Designing a minibinder against LolA

The target is the outer membrane lipoprotein carrier protein LolA from a Marinimicrobia bacterium: MLSTLFLSLTLLFSAFSYNAWLEKFRTSLHQPKGVQFSITITQNELNTISLTSAFVQMQDSSKMAIDMEKEVIIVTGDTIKTFNKITKQLIIDKIISSEFGLFTLIKGNINHSYLTKTNLMKDYVRLYFKIDEYDYSGFFEIRKDGTPQKMHLSFAQDQYIKIDVSNFKAGLKNNDFFALPRFEEVINLYE

The starting binder has 63 residues: MRKYYKALLKAKSGSWFERYLEEDEDGKLYVYDPYFGRFQPAERVLKRVIDYKIVKELESDEE

This is the structural model for those sequences.
């Protein structure tokens, strides 16, 4: 009787590190038919604030394609392929760092234990996080159905990535989006 | 003050490809990593190429 009650209470208290809004967000990103959406990426780079528009398609937890003005980036598992639209070069490399960054932000790939605050507003929810190992902080802003509208990652006081999401919907735009454009050269940077 | 460059890196195959570089005050180099969306210490990339060269220094909007 007492052990059964402790087990039940332990399961309930273990759910305190569990965040239902984060799971709703992740479910919206990892739909079986995939998802597609447009983003505007605002960040400090090259001593200036840059704005980049891209179209994102994701399927499963392992496949992502980001189509930008000058390049297409395709991530499959731990492999990243960067196609340069101007030179027609395909660069293939491996993702060997677990450091949080642009693609992990877009994937919503954050541990529940990093969440610090959840603000429930009338029309959206904001999930704040902090990653103490790197002194990173940020938030995800999601609609009440879990779909994203904004993502923010601060690396340092004056370095950040901000992502504004638009036109989010289920399904992929086409069956061959993860197929690369015709390329003239392949460069392997992995061993 | 950090400096920024457009550079060509020479792959083991002998092909050249473009990357952006960042140089800090101490002369340490960083290479822009498109997966992370930021400059990262250059050694992972530079140890996998056989040469690099600066094409141009990028102009800073800030003094």
């Amino acid at each position: 009787m007492l052990s059964t009650l402790f087990l039940s209470l332990t399961l309930l208290f273990s759910a305190f590190s569990y965040n239902a809004w984060l799971e709703k967000f992740r479910t919206s990103l990892h739909q079986p038919k995939g998802v597609q959406f447009s983003i505007t990426i605002t960040q400090n780079e090259l001593n200036t604030i840059s704005l980049t528009s891209a179209f994102v398609q994701m399927q499963d937890s392992s496949k992502m394609a980001i189509d930008m003005e000058k390049e297409v980036i395709i991530v499959t598992g731990d492999t990243i392929k960067t196609f340069n639209k101007i030179t027609k070069q395909l660069i293939i490399d491996k993702i060997i760092s677990s450091e949080f960054g642009l693609f992990t932000l877009i994937k919503g790939n954050i541990n529940h234990s990093y969440l610090t605050k959840t603000n429930l507003m009338k029309d959206y929810v904001r999930l704040y996080f902090k990653i103490d190992e790197y002194d990173y902080s940020g938030f995800f802003e999601i609609r009440k159905d879990g779909t994203p509208q904004k993502m923010h990652l601060s690396f340092a006081q004056d370095q950040y990535i901000k992502i504004d999401v638009s036109n989010f919907k289920a399904g992929l735009k086409n069956n061959d989006f993860f197929a690369l454009p015709r390329f003239e050269e392949v460069i392997n940077l992995y061993e | 003050m950090r400096k920024y460059y457009k550079a060509l890196l020479k792959a083991k195959s002998g092909s050249w490809f473009e990357r952006y570089l960042e140089e800090d005050e101490d002369g340490k180099l960083y290479v822009y990593d498109p997966y992370f969306g930021r400059f990262q210490p250059a050694e992972r990339v530079l140890k996998r190429v056989i040469d690099y060269k600066i094409v141009k220094e990028l102009e800073s909007d800030e003094e």

The site combines hydrophobic target residues on strands (V75, I91, I187), a helix (L102, F103) and loops (I95, L189) with the acidic D93, E99 and E185. All structures and binding outcomes here are computed predictions, and none comes from an experiment. Mutations always refer to the binder.

Step 1. Problem: Binder loop residue S13 makes no steady target contact. What does S13N do? Solution: Predicted binding is about the same, and the starting design remains the running best. N13 hydrogen-bonds to the backbone of target V186, a bond that may merely replace one with water.

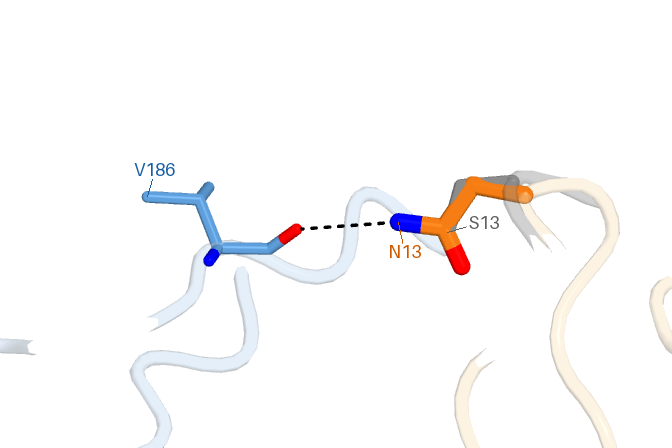
S13N is shown near target V186, with the old side chain gray, the new one orange and the target blue. Each close-up shows one of several predicted models, with close polar atoms joined by dashes; only those that persist from model to model count as bonds in the text.

Step 2. Problem: F17, on the binder's second strand, rests against target I91, I187 and L189. How does F17A fare? Solution: It is a far poorer predicted binder and is dropped. No reliable bound arrangement emerges, which suggests that the ring anchors the binder on a hydrophobic patch that a methyl group cannot cover.

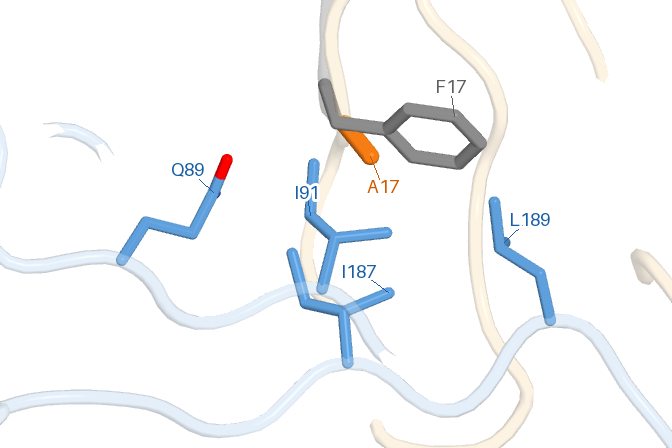
F17A is shown with target Q89, I91, I187 and L189.

Step 3. Problem: R48, in the binder's helix, hydrogen-bonds to the backbone of target L189. Does R48K, which keeps the charge, matter? Solution: It outperforms the start in silico and becomes the running best. K48 forms a salt bridge with target D93 and lies against L189, so lysine may fit well where a charge adjoins a nonpolar surface.

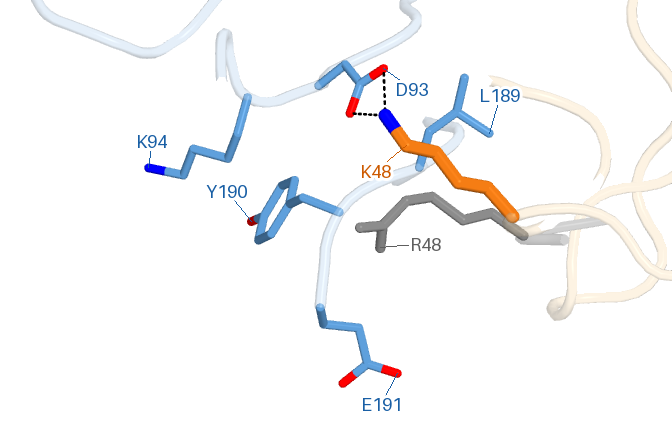
R48K is shown with target D93, K94, L189, Y190 and E191.

Step 4. Problem: The binder's last residue, E63, has no lasting contact with the target. What follows from reversing its charge with E63R? Solution: The mutation is predicted to diminish binding and is set aside. R63 hydrogen-bonds to target T48, while binder S60 loses its hydrogen bond to target N47. The trade may be unfavorable, though these contacts do not settle the cause.

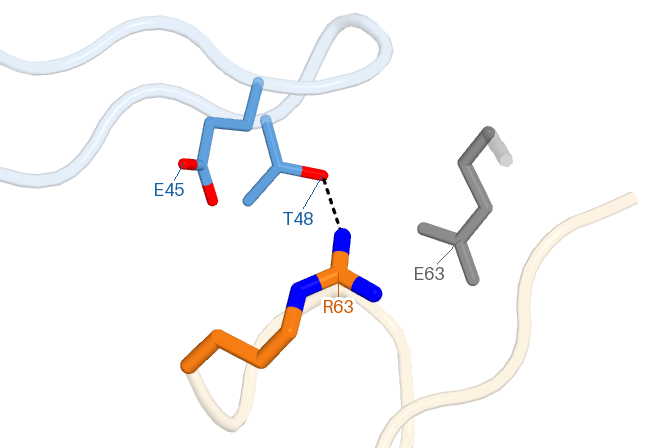
E63R is shown near target E45 and T48, with the old binder laid onto the new pose.

Step 5. Problem: Binder loop residue F36 touches target S97 and E99 and shares a backbone hydrogen bond with L102. Binder K48 pairs with target D93, and binder S60 bonds to target N47. What do F36L, K48R and S60K do together? Solution: They underperform in silico and are discarded. L36 loses S97, K60 touches N47 without bonding, and binder R44 loses its salt bridge to target E99. Any of these could contribute. R48 also reaches D93 here, so that bridge is not unique to lysine.

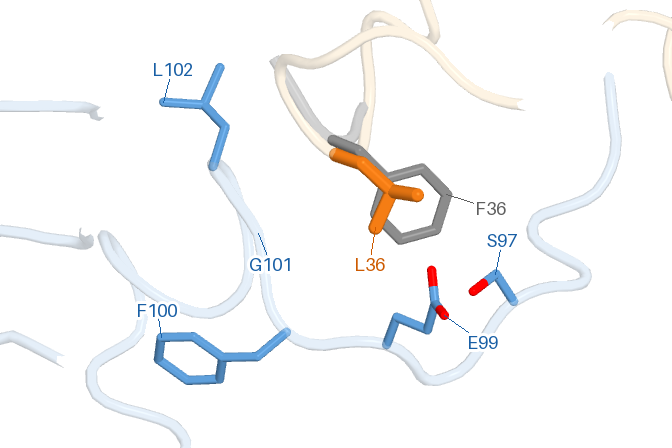
F36L is shown with target S97 and E99 through L102.

Step 6. Problem: Binder R2 grazes target N47, while binder Q40, on the fourth strand, and R44, in the helix, hold target E99 by a hydrogen bond and a salt bridge. What comes of R2Q, Q40A and R44K? Solution: The result is a poorer predicted binder, so the running best stands. None of the new residues keeps a steady contact. Releasing E99 is a plausible cause, but the mutations' effects cannot be separated.

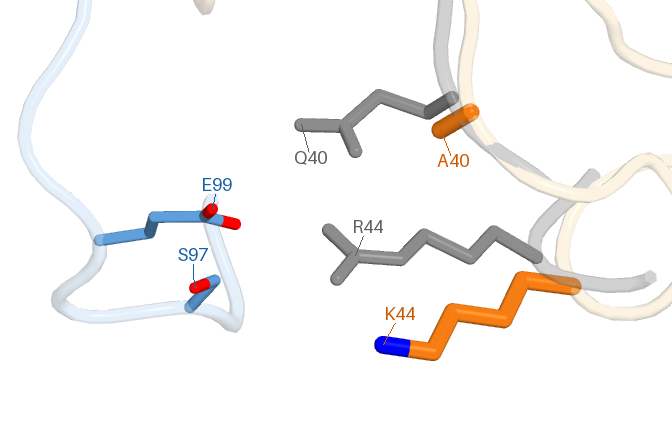
R44K and Q40A are shown with target S97 and E99.

Step 7. Problem: Binder loop residue P34 lightly brushes target I73, T82, L102 and F103. What happens with the more flexible P34A? Solution: Predicted binding is essentially unchanged, and the mutation is not kept. A34 makes similarly faint contacts, so the proline ring seems dispensable. Binder R44 and S60 lose their bonds to target E99 and N47 without evident cost.

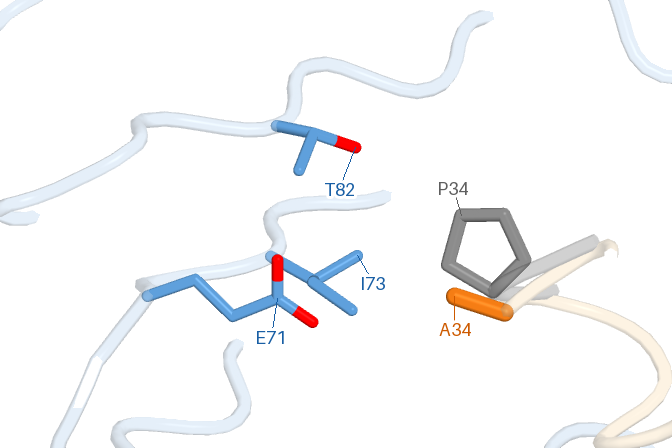
P34A is shown with target E71, I73 and T82.

Step 8. Problem: Binder R44 forms a salt bridge with target E99. How does R44M, long but uncharged, compare? Solution: It underperforms the running best in silico and is dropped. M44 finds no stable partner, and the bond from binder S60 to target N47 disappears. Step 7 loses the same bonds harmlessly, so the cost may lie in removing positive charge near an acidic surface.

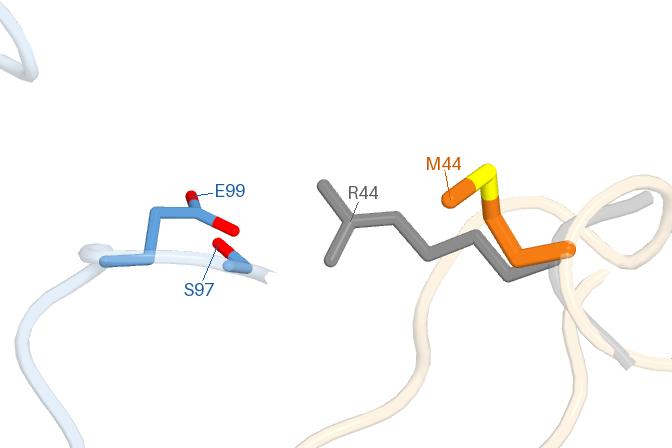
R44M is shown with target S97 and E99.

Step 9. Problem: Binder S15 bonds to target E185 and touches I187. Binder Y35 nestles among target V75, I80, I95 and F103, and its neighbor F36 lies along target S97 and E99. What is the effect of S15M, Y35D and F36Q? Solution: They are predicted to diminish binding greatly and are rejected. The binder sits differently, with M15 against target L102, D35 skimming target N47 to I49, and Q36 unengaged. Putting a charge into the hydrophobic cluster is a likely culprit, though it is not tested alone.

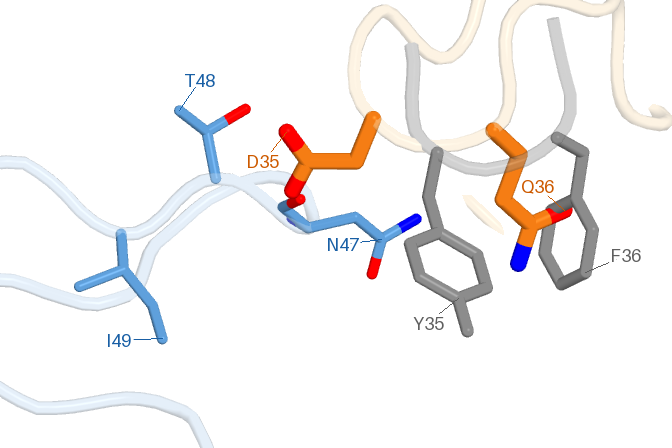
Y35D and F36Q are shown near target N47, T48 and I49, with the old binder laid onto the new pose.

Step 10. Problem: Binder R2 grazes target N47, and binder F17 covers target I91, I187 and L189. R38, on the binder's fourth strand, pairs with target E99, bonds to F100 and Y136, and leans on F155. Where do R2E, F17L and R38I lead? Solution: This is a much poorer predicted binder and is not kept. No dependable complex is modelled. The resemblance to step 2 points to losing the F17 ring, although losing R38's polar bonds could matter too.

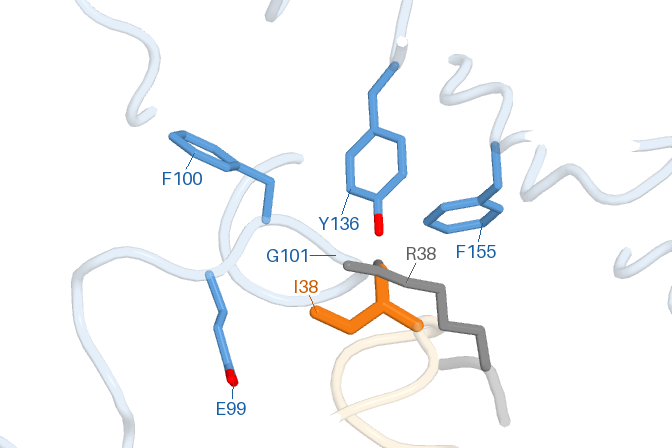
R38I is shown with target E99, F100, G101, Y136 and F155.

Step 11. Problem: E18, on the binder's second strand, has no steady target contact. Does E18L make a difference? Solution: It underperforms by a wide margin in silico and is discarded. L18 is also unengaged, while binder Y32 gains contact with target E45 and binder S60 stops resting on target N47. These shifts do not explain so large a drop.

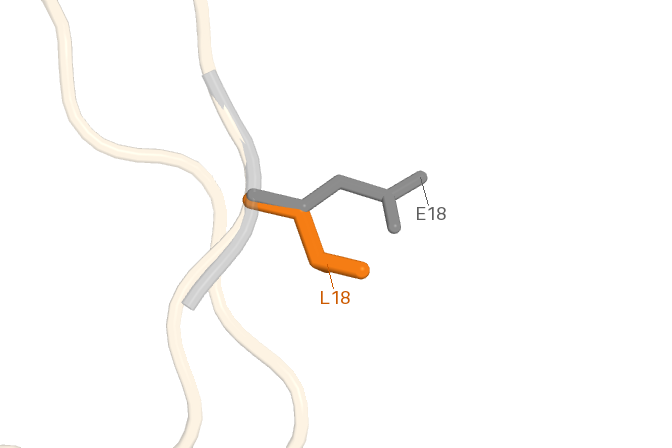
E18L is shown, with no target residue close enough to draw.

Step 12. Problem: Binder K6, on the first strand, has no persistent target contact, nor do S13 and E63, while Q40 hydrogen-bonds to target E99. How do K6E, S13N, Q40M and E63R fare together? Solution: They are predicted to boost binding, and all four enter the running best. N13 only brushes target V186, M40 only brushes E99, and E6 and R63 make no steady contact. Binder R44 and S60 lose their bonds to the target, so the contacts do not account for the gain. Alone, S13N is neutral and E63R unfavorable, which suggests a role for K6E, Q40M or the combination.

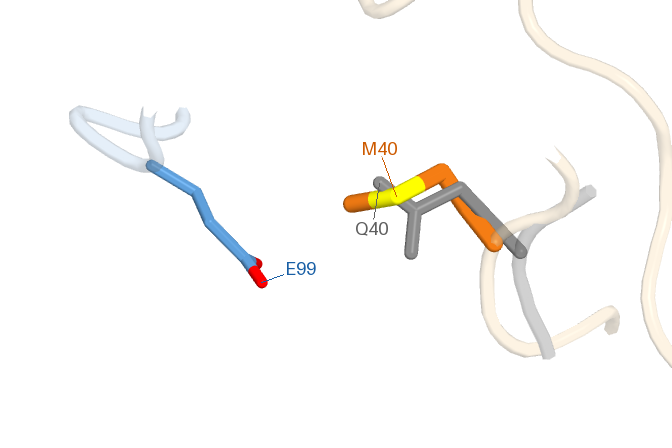
Q40M is shown beside target E99.

Step 13. Problem: Binder P34 lightly touches the target around I73 and F103, binder F36 lies on target S97, E99 and G101, and binder K48 pairs with target D93. What do P34A, F36P and K48R bring? Solution: The variant is a poorer predicted binder, leaving the running best in place. A34 stays in faint contact and R48 keeps D93. P36 makes backbone bonds with target L102 and F103, but binder Y35 loses its F103 bond and its contact with target V75, and binder R38 loses its E99 bridge. Moving the proline may reshape the loop at Y35's expense.

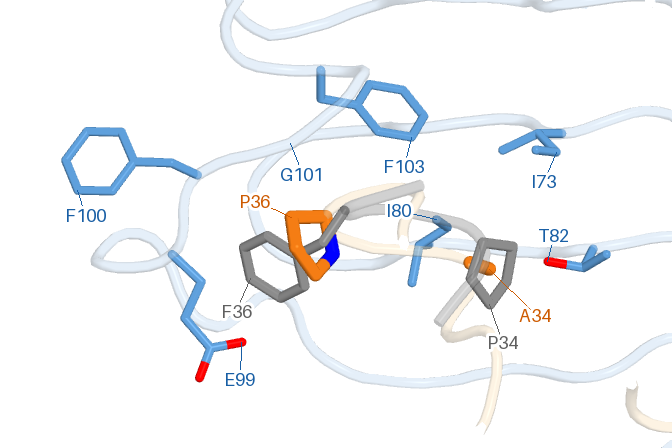
F36P and P34A are shown with target I73, I80, T82, E99 through G101, and F103.

Step 14. Problem: Binder P34 and F36 begin with those same contacts, and F39, on the fourth strand, rests on target L46. What about P34A, F36T and F39Y? Solution: The trio outperforms the running best in silico and replaces it. T36 keeps the contact with target E99 and the backbone bond to L102, A34 touches only lightly, and Y39 has no steady contact. Binder Y35 adds target T104, and the E99 salt bridge passes from binder R38 to R44. Smaller loop residues may help Y35 settle, but no single mutation can take the credit.

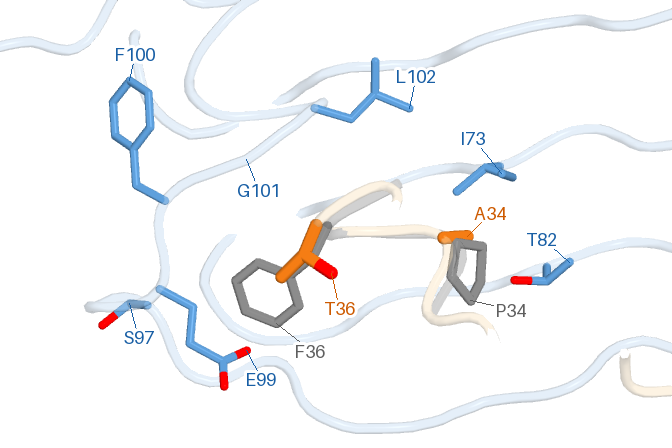
F36T and P34A are shown with target I73, T82, S97 and E99 through L102.

Step 15. Problem: Binder Y35 contacts target V75, I95, F103 and T104, and binder T36 touches target E99. Binder R38 bonds to target Y136 and Q159. What results from Y35E, T36K and R38E? Solution: They are predicted to diminish binding sharply and are dropped. The loop still makes backbone bonds, and K36 adds bonds to target F100 and Y136, but E35 loses V75 and T104 and E38 loses Q159. Carboxylates beside a hydrophobic cluster and near acidic E99 probably cost more than the new bonds return.

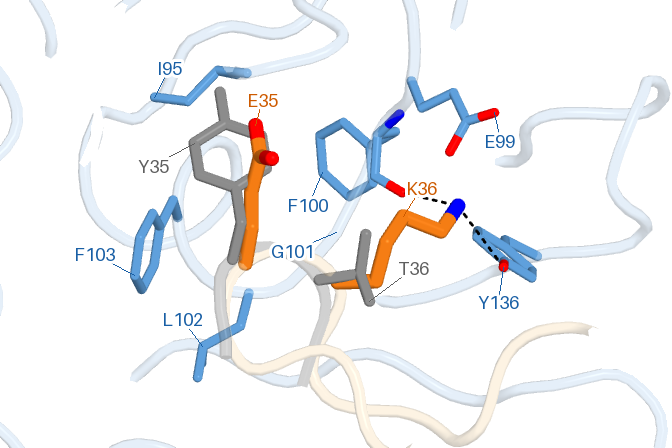
Y35E and T36K are shown with target I95, E99 through F103, and Y136.

Step 16. Problem: Binder E22, on the second strand, sits near the like charge of target E45. Binder Y35 occupies the hydrophobic cluster, and binder K48 pairs with target D93. How do E22M, Y35F and K48F compare? Solution: They underperform in silico and are not adopted. M22 has no steady contact, F35 trades target V75 and T104 for I80, and F48 lies along target L189 to E191 without the salt bridge. Losing that bridge or the tyrosine hydroxyl may outweigh any relief from repulsion.

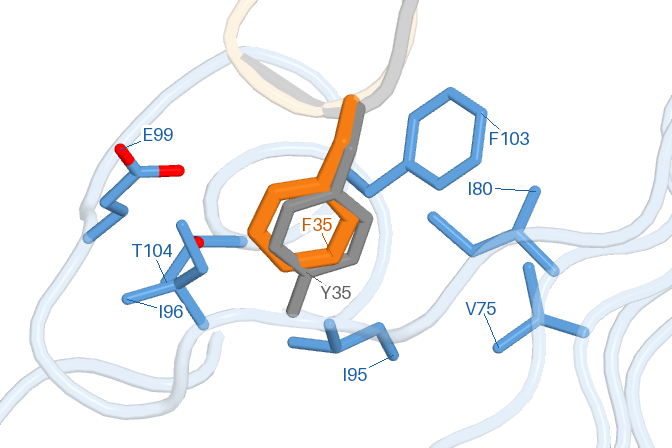
Y35F is shown with target V75, I80, I95, I96, E99, F103 and T104.

The overall best design comes from step 14 and is a far better predicted binder than the start, with a confidently modelled interface. It carries K6E, S13N, P34A, F36T, F39Y, Q40M, R48K and E63R.

Its sequence is: MRKYYEALLKAKNGSWFERYLEEDEDGKLYVYDAYTGRYMPAERVLKKVIDYKIVKELESDER

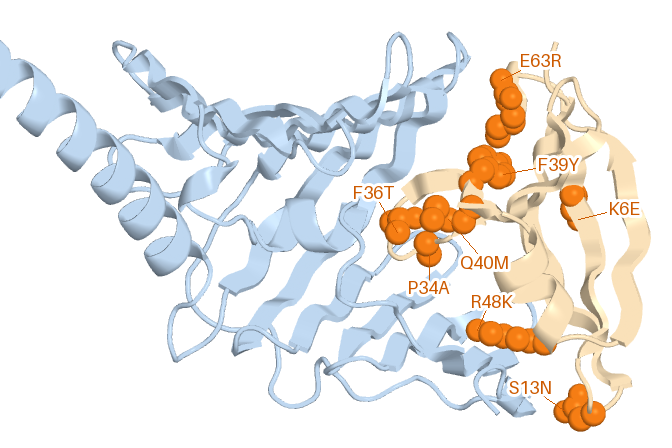
The final complex is shown with the target pale blue, the binder pale orange and the side chains that differ from the start as orange spheres.

For this target, the predictions favor two aromatic anchors on the binder: F17 against target I91, I187 and L189, and Y35 among target V75, I95, F103 and T104. The evidence is direct for F17, whereas Y35 changes only alongside other residues. Around these they favor positive side chains, with K48 at target D93, R44 near target E99, and R38 at target Y136, Q159 and F155. Binder positions 16, 35, 36 and 37 supply backbone hydrogen bonds, and small residues are accepted at 34 and 36.

The predictions disfavor shrinking F17, removing the charge at 44 and replacing E18 with leucine, even though E18 has no steady target contact. Combinations that put an acid at 35 or 38, proline at 36 or phenylalanine at 48 also fare worse. An added hydrogen bond at the edge of the site is not enough by itself to improve predicted binding.